The binder covered a largely helical surface of 40S ribosomal protein S16 from Microsporidia, where nonpolar side chains lay among charged ones. It was a minibinder of 63 residues that met the target mainly through its second and third helices. All structures and binding effects described here were computed predictions, and experiments might show something different.

Target sequence: MAQTVTTRGTKKTAVATCKCENTGRFEVRINKIPLSIHPDSLMCAKFEEILKIVPEEIYSNLDFEVTTNMKECGSVGRIYAARQAFCKAIVAFLSLYSDEYKKQEVKNAILAFDRFAIVADSRKREPKKYGGPGARARYQKSYR

Starting binder sequence: GRAKEIAAEVRRMFEEEGASVKEVVAWFDENLKELEDDEEQYDKAIFEFEMALIIHIYRLLQQ

Computed backbone of the complex, before any changes:
């Protein structure tokens, strides 16, 4: 039986959705255009980055349809929204095969995607904190 | 740079310490503050963290 997940990614006013389905054949389409021939080279590069890092066995049988809205504040925001939706779809699809304990871990992962998308949107350009780059915070935090 | 170091620690926490997503998120959130002034490293750190999450969940489901 075919199982389908749909996820949403956002960056400012840019919104993307990703539908993921096990069809037995891997393909990624962005606004109906296969990734291999998609004209937006930056978006293709960002998606290829993901495909190189994520184990192929996760997505080898999955079909992804990514849809971005036509109105956004910039093409970069659209790319990040699409990337978020795609990554969330991978995790959401994996969760279909998890027991209750593992589902909580997966849920926490999906929440983390949303958390750091929001943080990135609200980031401010502030002066460096007292202590400067390469500061004590790194040493203190890397003593684990 | 620093983004790669943060990514390596996130991977180590998942793989070697058996840290939960919540624990790693707490660590990452605090350490991400170091990159507030460097947009490129900030975005790269988030990307690396997202990849580590996918791999962690995949490995969890392999168990």
């Amino acid at each position: 039986m075919a199982q389908t997940v749909t996820t949403r990614g956002t960056k400012k006013t840019a919104v993307a959705t990703c539908k993921c389905e096990n069809t037995g054949r891997f393909e990624v389409r962005i606004n109906k255009i296969p990734l291999s021939i998609h004209p937006d080279s930056l978006m293709c590069a960002k998606f290829e980055e993901i495909l190189k890092i994520v184990p192929e066995e996760i997505y080898s049988n999955l079909d992804f349809e990514v849809t971005t809205n036509m109105k956004e504040c910039g093409s970069v925001g659209r790319i990040y929204a699409a990337r978020q939706a795609f990554c969330k779809a991978i995790v959401a699809f994996l969760s279909l095969y998890s027991d209750e304990y593992k589902k909580q871990e997966v849920k926490n992962a999906i929440l983390a995607f949303d958390r750091f998308a929001i943080v990135a949107d609200s980031r401010k350009r502030e002066p460096k904190k007292y202590g400067g780059p390469g500061a004590r915070a790194r040493y203190q935090k890397s003593y684990r | 740079g620093r983004a790669k170091e943060i990514a390596a620690e996130v991977r180590r926490m998942f793989e070697e310490e058996g840290a939960s997503v919540k624990e790693v998120v707490a660590w990452f959130d605090e350490n991400l503050k170091e990159l507030e002034d460097d947009e490129e490293q900030y975005d790269k750190a988030i990307f690396e963290f997202e990849m580590a999450l996918i791999i962690h969940i995949y490995r969890l489901l392999q168990q």

Each variant was built on, and compared with, the best design so far, called the reference. All changes were in the binder.

The first variant changed arginine 12 to lysine, asparagine 31 to glutamate, aspartate 37 to proline and phenylalanine 47 to glycine. It underperformed the starting design in silico. Phe47 had rested against the target's Glu49, Ile50, Ile53 and Arg83, whereas glycine offered only a backbone hydrogen bond to Arg83. Losing the ring was the likeliest cause, although position 37 also lost contact with target Lys128. Positions 12 and 31 lay outside the interface.

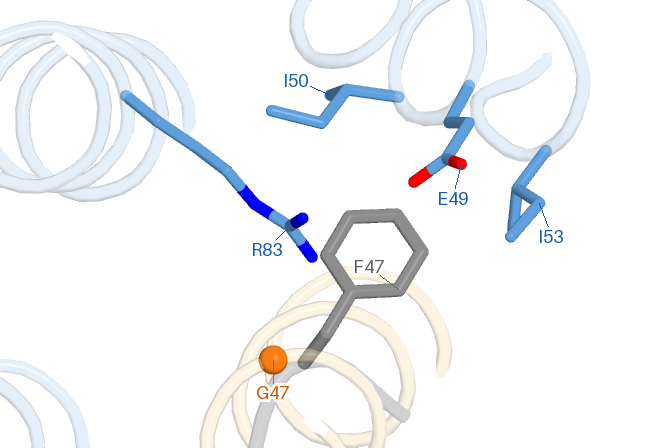
Phenylalanine 47 to glycine near target Glu49, Ile50, Ile53 and Arg83, with the old side chain gray, the new residue orange and the target blue. Here and below, any dashes link polar atoms that lie close in one sampled model; only those that persist from model to model count as bonds in the text.

Changing aspartate 29 to glutamate, aspartate 37 to glycine and lysine 44 to arginine gave a variant that outperformed the starting design in silico and became the reference. Glu29 preserved a salt bridge to target Arg115 and contact with target Phe116, while Gly37 let go of target Lys128. Unlike the lysine, Arg44 formed a salt bridge with target Glu49, despite lying near the target's positive Lys46. That pairing may have helped, but no change was tested alone.

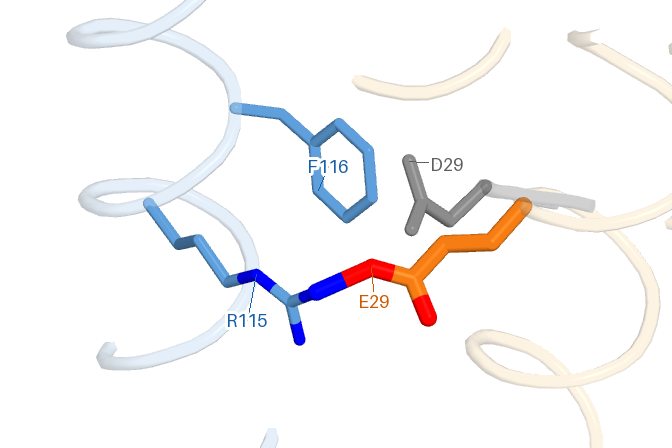
Aspartate 29 to glutamate beside target Arg115 and Phe116.

The next variant combined arginine 44 to tyrosine, phenylalanine 47 to tryptophan, glutamate 50 to tryptophan and isoleucine 57 to phenylalanine. In silico it underperformed the reference by a wide margin. Tyr44 gave up the salt bridge to target Glu49. Both tryptophans reached target Cys87, and Phe57 traded the target's Leu94 and Ile110 for Val91, Glu105 and Val106. The larger rings may have disturbed neighbouring packing, since binder Ile54 slipped off target Phe113.

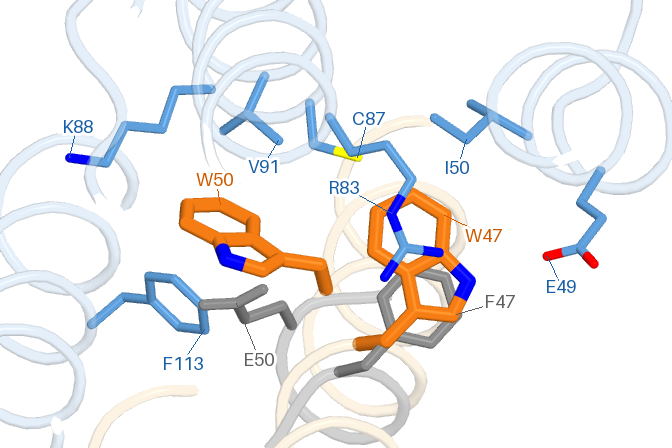
Phenylalanine 47 and glutamate 50, each changed to tryptophan, among target Ile50, Arg83, Cys87 and Phe113.

With valine 21 to methionine, valine 25 to lysine, tyrosine 42 to phenylalanine and aspartate 43 to phenylalanine, the binder underperformed in silico. Met21 additionally reached target Ala112, and Phe42 stayed against target Arg123, but Phe43 replaced a salt bridge to that arginine with packing. Lys25 put a charged side chain where valine had met target Phe116. Either the lost bridge or the new charge could have been costly.

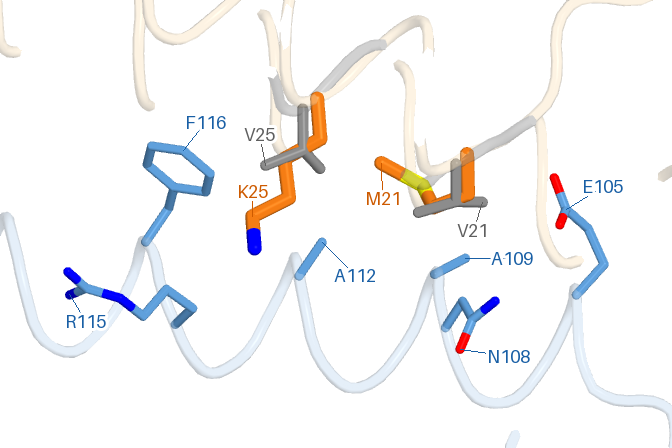
Valine 21 to methionine and valine 25 to lysine, facing target Asn108, Ala109, Ala112 and Phe116.

Valine 21 to serine, glutamate 29 to tryptophan and methionine 51 to isoleucine came next, and the variant greatly underperformed in silico. Ser21 added hydrogen bonds to target Glu105 and the backbone of target Ala109, but left Asn108. Trp29 still touched target Phe116 yet could not form the salt bridge to Arg115, a plausible source of the decline. Neither serine's bonds nor a new contact between Ile51 and target Val54 compensated.

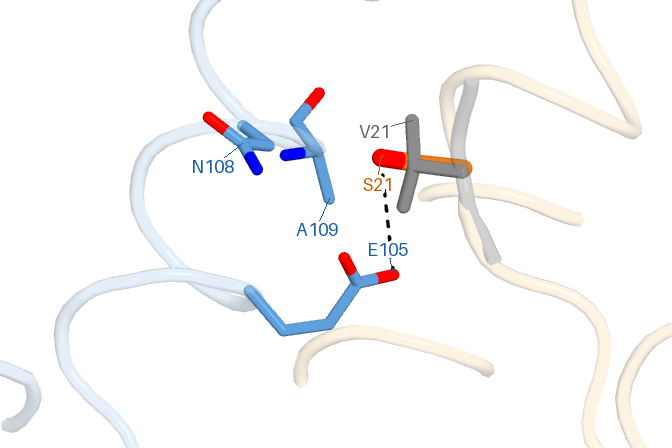
Valine 21 to serine near target Glu105, Asn108 and Ala109, with the old binder superimposed on the new pose.

Another variant changed phenylalanine 28 to isoleucine, glutamate 29 to tyrosine, arginine 44 to tyrosine and methionine 51 to tryptophan. It underperformed severely in silico, and the binder sat differently on the target. Ile28 lost target Phe116, Trp51 lost target Ile50 and Ile53, and the salt bridges from positions 29 and 44 disappeared. Tyr29 instead met the target's Ile33, His38, Pro39 and Met70. Too many anchors had probably been removed at once.

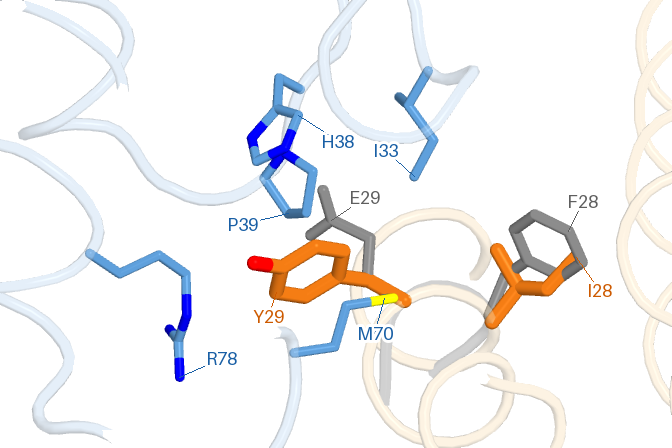
Glutamate 29 to tyrosine and phenylalanine 28 to isoleucine, with target Ile33, His38, Pro39 and Met70 and the old binder overlaid on the new pose.

Tyrosine 42 to phenylalanine, aspartate 43 to leucine, glutamate 50 to glutamine and tyrosine 58 to tryptophan were made together. The result outperformed the reference in silico and replaced it. Phe42 touched target Val119 as well as Arg123, and Leu43 exchanged a salt bridge for nonpolar contact with target Ala120. Gln50, whose amide can donate a hydrogen bond, formed one with the backbone of target Phe113. Trp58 covered the target's Pro55, Glu57 and Ile58, as tyrosine had. Shedding charge against nonpolar surface may explain the joint gain.

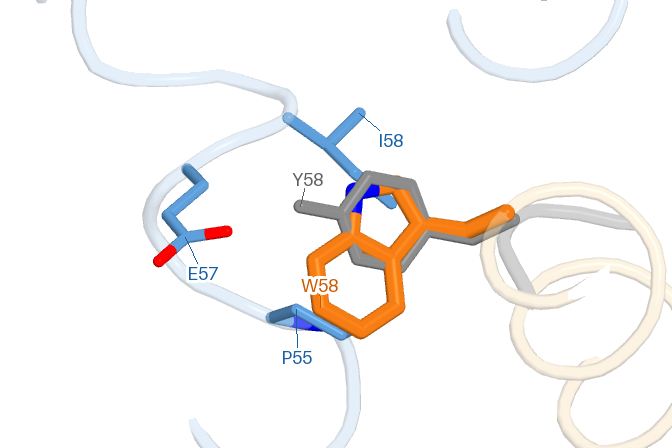
Tyrosine 58 to tryptophan against target Pro55, Glu57 and Ile58.

A variant carrying glutamate 39 to glutamine, leucine 53 to phenylalanine and isoleucine 54 to tryptophan underperformed heavily in silico, and could not be placed reliably on the target. Glu39 had been peripheral, but Leu53 had fitted against target Ala109, Ala112 and Phe113, and Ile54 among target Val54, Ile90, Val91 and Phe113. This nonpolar centre probably lacked room for the aromatic rings.

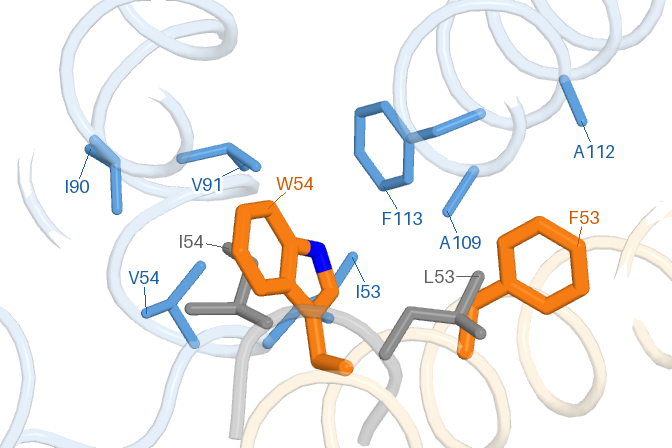
Isoleucine 54 to tryptophan and leucine 53 to phenylalanine, with target Val54, Ile90, Val91, Ala109 and Phe113.

When phenylalanine 42 to tyrosine was combined with phenylalanine 47 to asparagine and leucine 60 to lysine, the variant underperformed in silico. Tyr42 lost target Val119, and Asn47 left target Glu49 and Ile50 to lie against Tyr80 and Arg83. Lys60 gained a backbone hydrogen bond to target Lys103 but lost Val106. Each change added polarity and surrendered a nonpolar partner, which likely contributed.

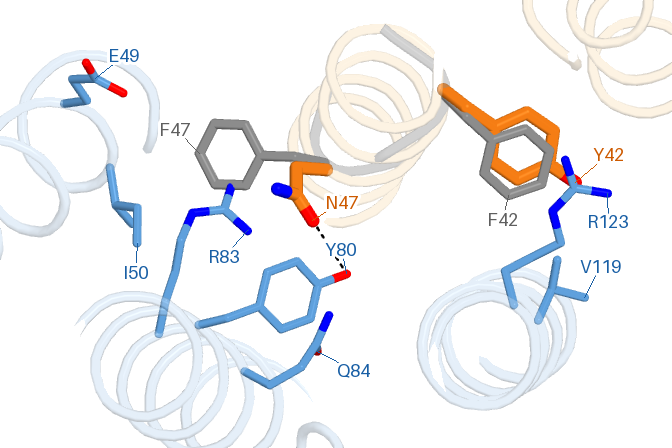
Phenylalanine 47 to asparagine and phenylalanine 42 to tyrosine, with target Ile50, Tyr80, Arg83, Val119 and Arg123.

Pairing phenylalanine 28 to leucine with phenylalanine 42 to tyrosine made the binder underperform sharply in silico. Leu28 still reached target Phe116, but Tyr42 no longer held target Val119 or Arg123. Binder Leu43 and Ile46 came away from target Ala120, and Gln50 lost its hydrogen bond. The losses suggested a loosening along the third helix that could not be assigned to either change alone.

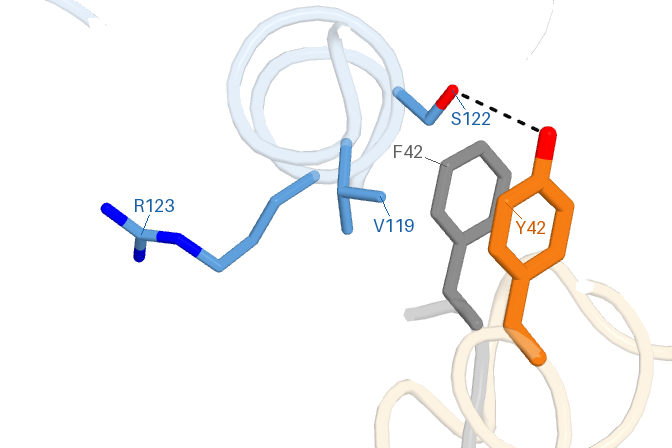
Phenylalanine 42 to tyrosine near target Val119, Ser122 and Arg123.

Glutamate 29 to tyrosine was then paired with leucine 61 to serine. This variant greatly underperformed in silico, with no dependable binding position predicted. Glu29 had paired with target Arg115, and Leu61 had nestled against target Leu94, Tyr97 and Ser98. Removing the charge from one and the nonpolar bulk from the other presumably released both interface helices.

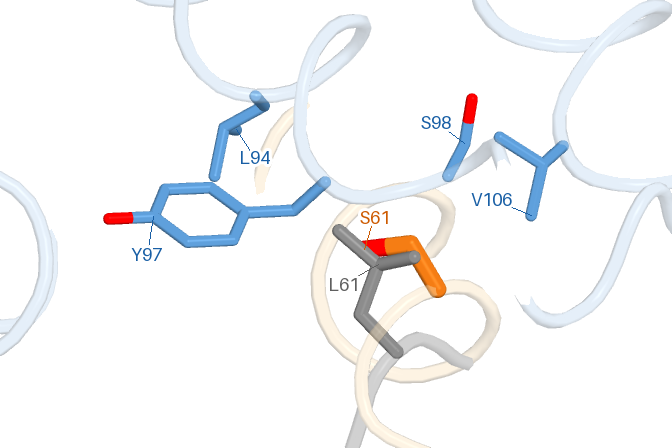
Leucine 61 to serine near target Leu94, Tyr97 and Ser98, with the variant superimposed on the earlier pose.

The following variant changed glycine 37 to aspartate, leucine 43 to glutamate, arginine 44 to glutamine and tryptophan 58 to tyrosine, and it underperformed in silico. Glu43 swapped contact with target Ala120 for a salt bridge to target Lys11, and Tyr58 added a hydrogen bond to target Glu57. Position 37 only grazed the target, and position 44 had no lasting contact in either design. The new polar bonds apparently did not repay lost packing, including that of binder Leu61 against target Tyr97.

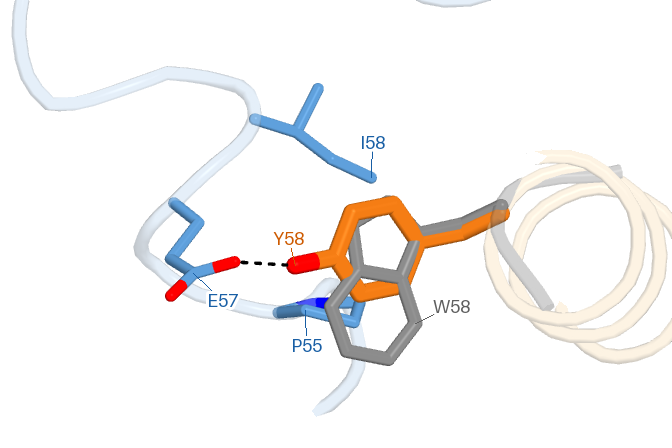
Tryptophan 58 to tyrosine beside target Pro55, Glu57 and Ile58.

With phenylalanine 28 to tryptophan and glutamine 63 to phenylalanine, the binder underperformed by a large margin in silico. Trp28 remained on target Phe116, while the terminal residue lost a faint contact with target Lys103. Elsewhere, binder Gln50 lost its hydrogen bond and binder Leu61 left target Ser98. The bigger ring at position 28 may have shifted the helices.

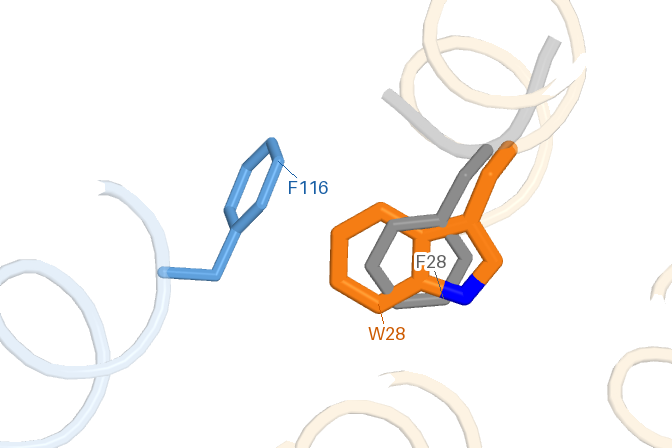
Phenylalanine 28 to tryptophan against target Phe116.

Next came phenylalanine 28 to tyrosine with glutamate 29 to aspartate, a combination that strongly underperformed in silico. Tyr28 kept contact with target Phe116, while the shorter Asp29 lost it but still paired with target Arg115. These small differences did not explain so large a decline. Aspartate had served in the starting design, which cast some suspicion on the tyrosine hydroxyl.

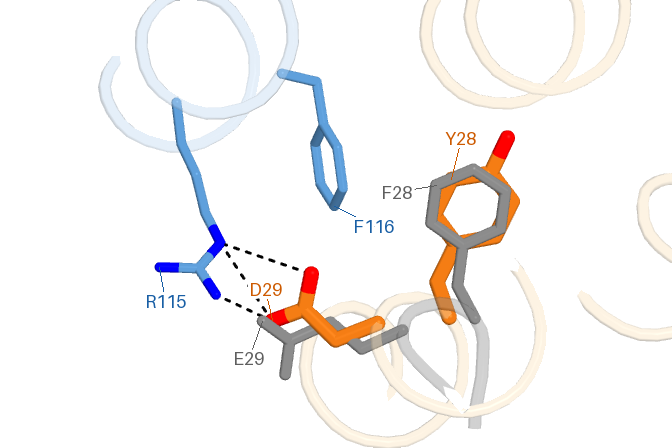
Glutamate 29 to aspartate and phenylalanine 28 to tyrosine, beside target Arg115 and Phe116.

Glycine 1 to serine and glutamate 48 to leucine yielded a variant that outperformed the reference in silico, and both changes were carried forward. Position 1 made no lasting target contact before or after. Glu48 had sat near the target's likewise negative Glu49, whereas Leu48 just brushed target Ile53. Relief of repulsion seemed a likelier explanation than added packing.

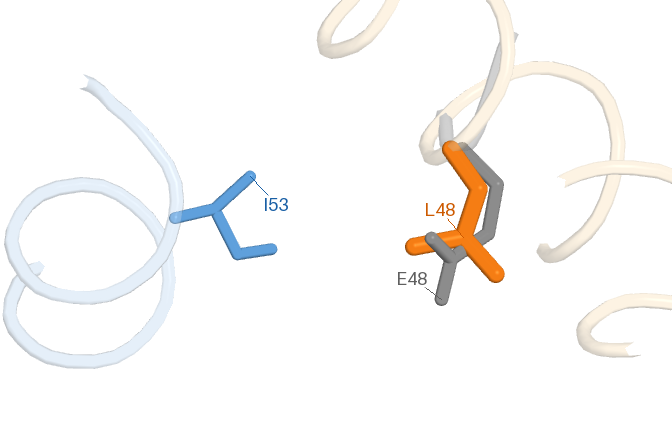
Glutamate 48 to leucine near target Ile53.

A variant with leucine 35 to valine, glutamate 36 to aspartate and leucine 43 to tryptophan underperformed the new reference in silico. Val35 lost a marginal contact with target Arg123, while Asp36 kept a backbone hydrogen bond to that residue and added a salt bridge. Trp43 stayed on target Ala120 but exchanged Lys124 for Arg123. Binder Ile46 lost its own contact with Ala120, perhaps crowded out by the tryptophan.

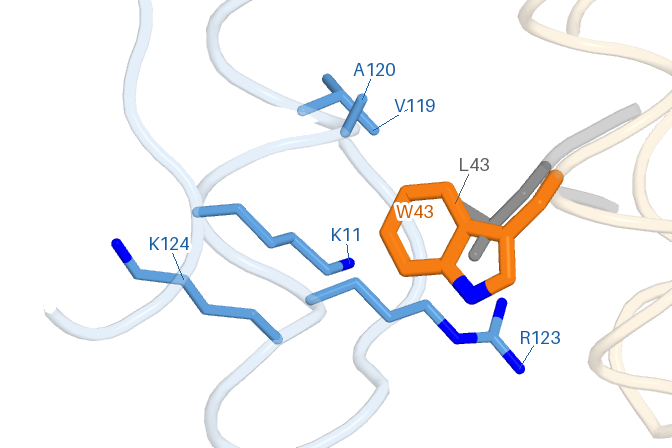
Leucine 43 to tryptophan among target Ala120, Arg123 and Lys124.

After alanine 7 to glycine and alanine 19 to lysine, the binder roughly matched the reference in silico, and the changes were not kept. Neither position, one in the first helix and one in a loop, engaged the target in either design, which fitted the neutral outcome.

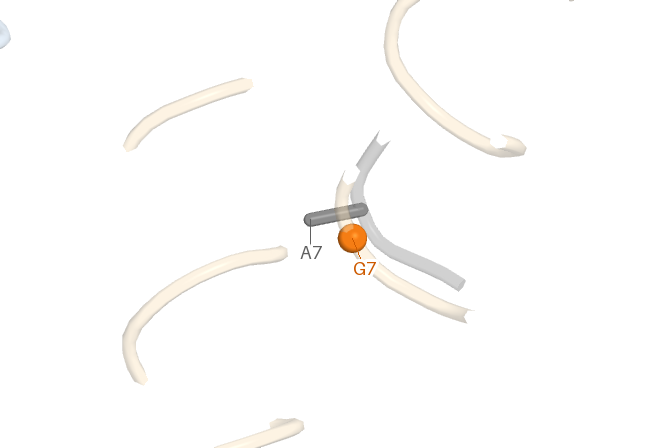
Alanine 7 to glycine, with no target residue near enough to be drawn.

Changing valine 21 to asparagine and valine 25 to aspartate produced a variant that underperformed drastically in silico, leaving its placement on the target uncertain. Val21 had lain against target Asn108 and Ala109, with a backbone hydrogen bond to Glu105, and Val25 against target Phe116. Asparagine and aspartate are costly to shield from water and probably suited these packing sites poorly.

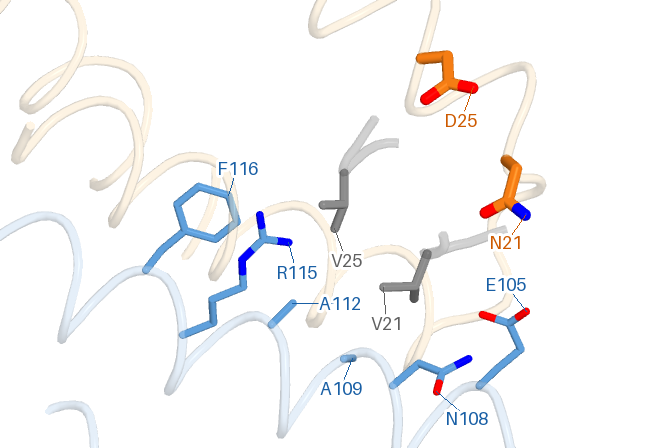
Valine 21 to asparagine and valine 25 to aspartate near target Glu105, Asn108, Ala109 and Phe116, with the variant overlaid on the earlier pose.

The best design overall was the one that introduced Ser1 and Leu48, on top of Glu29, Gly37, Phe42, Leu43, Arg44, Gln50 and Trp58. It far outperformed the starting design in silico, and its interface was predicted with confidence.

Final binder sequence: SRAKEIAAEVRRMFEEEGASVKEVVAWFEENLKELEGDEEQFLRAIFLFQMALIIHIWRLLQQ

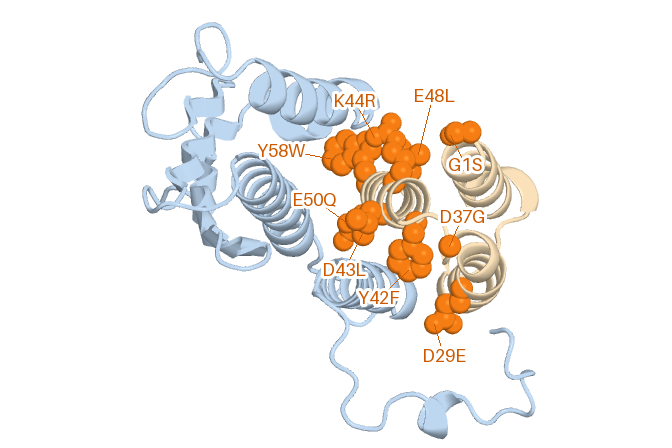
The whole final complex, with the target pale blue, the binder pale orange and the side chains that differ from the start as orange spheres.

Taken together, the predictions favored a nonpolar face with closely fitted side chains, although changes always came in groups and individual roles remained inferences. On the binder's third helix, that meant aliphatic residues at 51, 53, 54, 57, 60 and 61, over the surface formed by target Ile50, Val54, Val91, Leu94, Val106 and Phe113. They were flanked by phenylalanines at 42 and 47, leucine at 43 and tryptophan at 58. On the second helix, the predictions favored valine at 21, along with Val25 and Phe28 against target Phe116.

The preferred polar residues were glutamate at 29 for target Arg115, glutamine at 50 for the backbone of target Phe113 and, less certainly, arginine at 44 for target Glu49. The predictions argued against a negative charge at 48, any tested replacement of Phe28 or Phe47, larger rings in the middle of the third helix, and polar side chains at nonpolar packing sites, even where they brought a new hydrogen bond or salt bridge.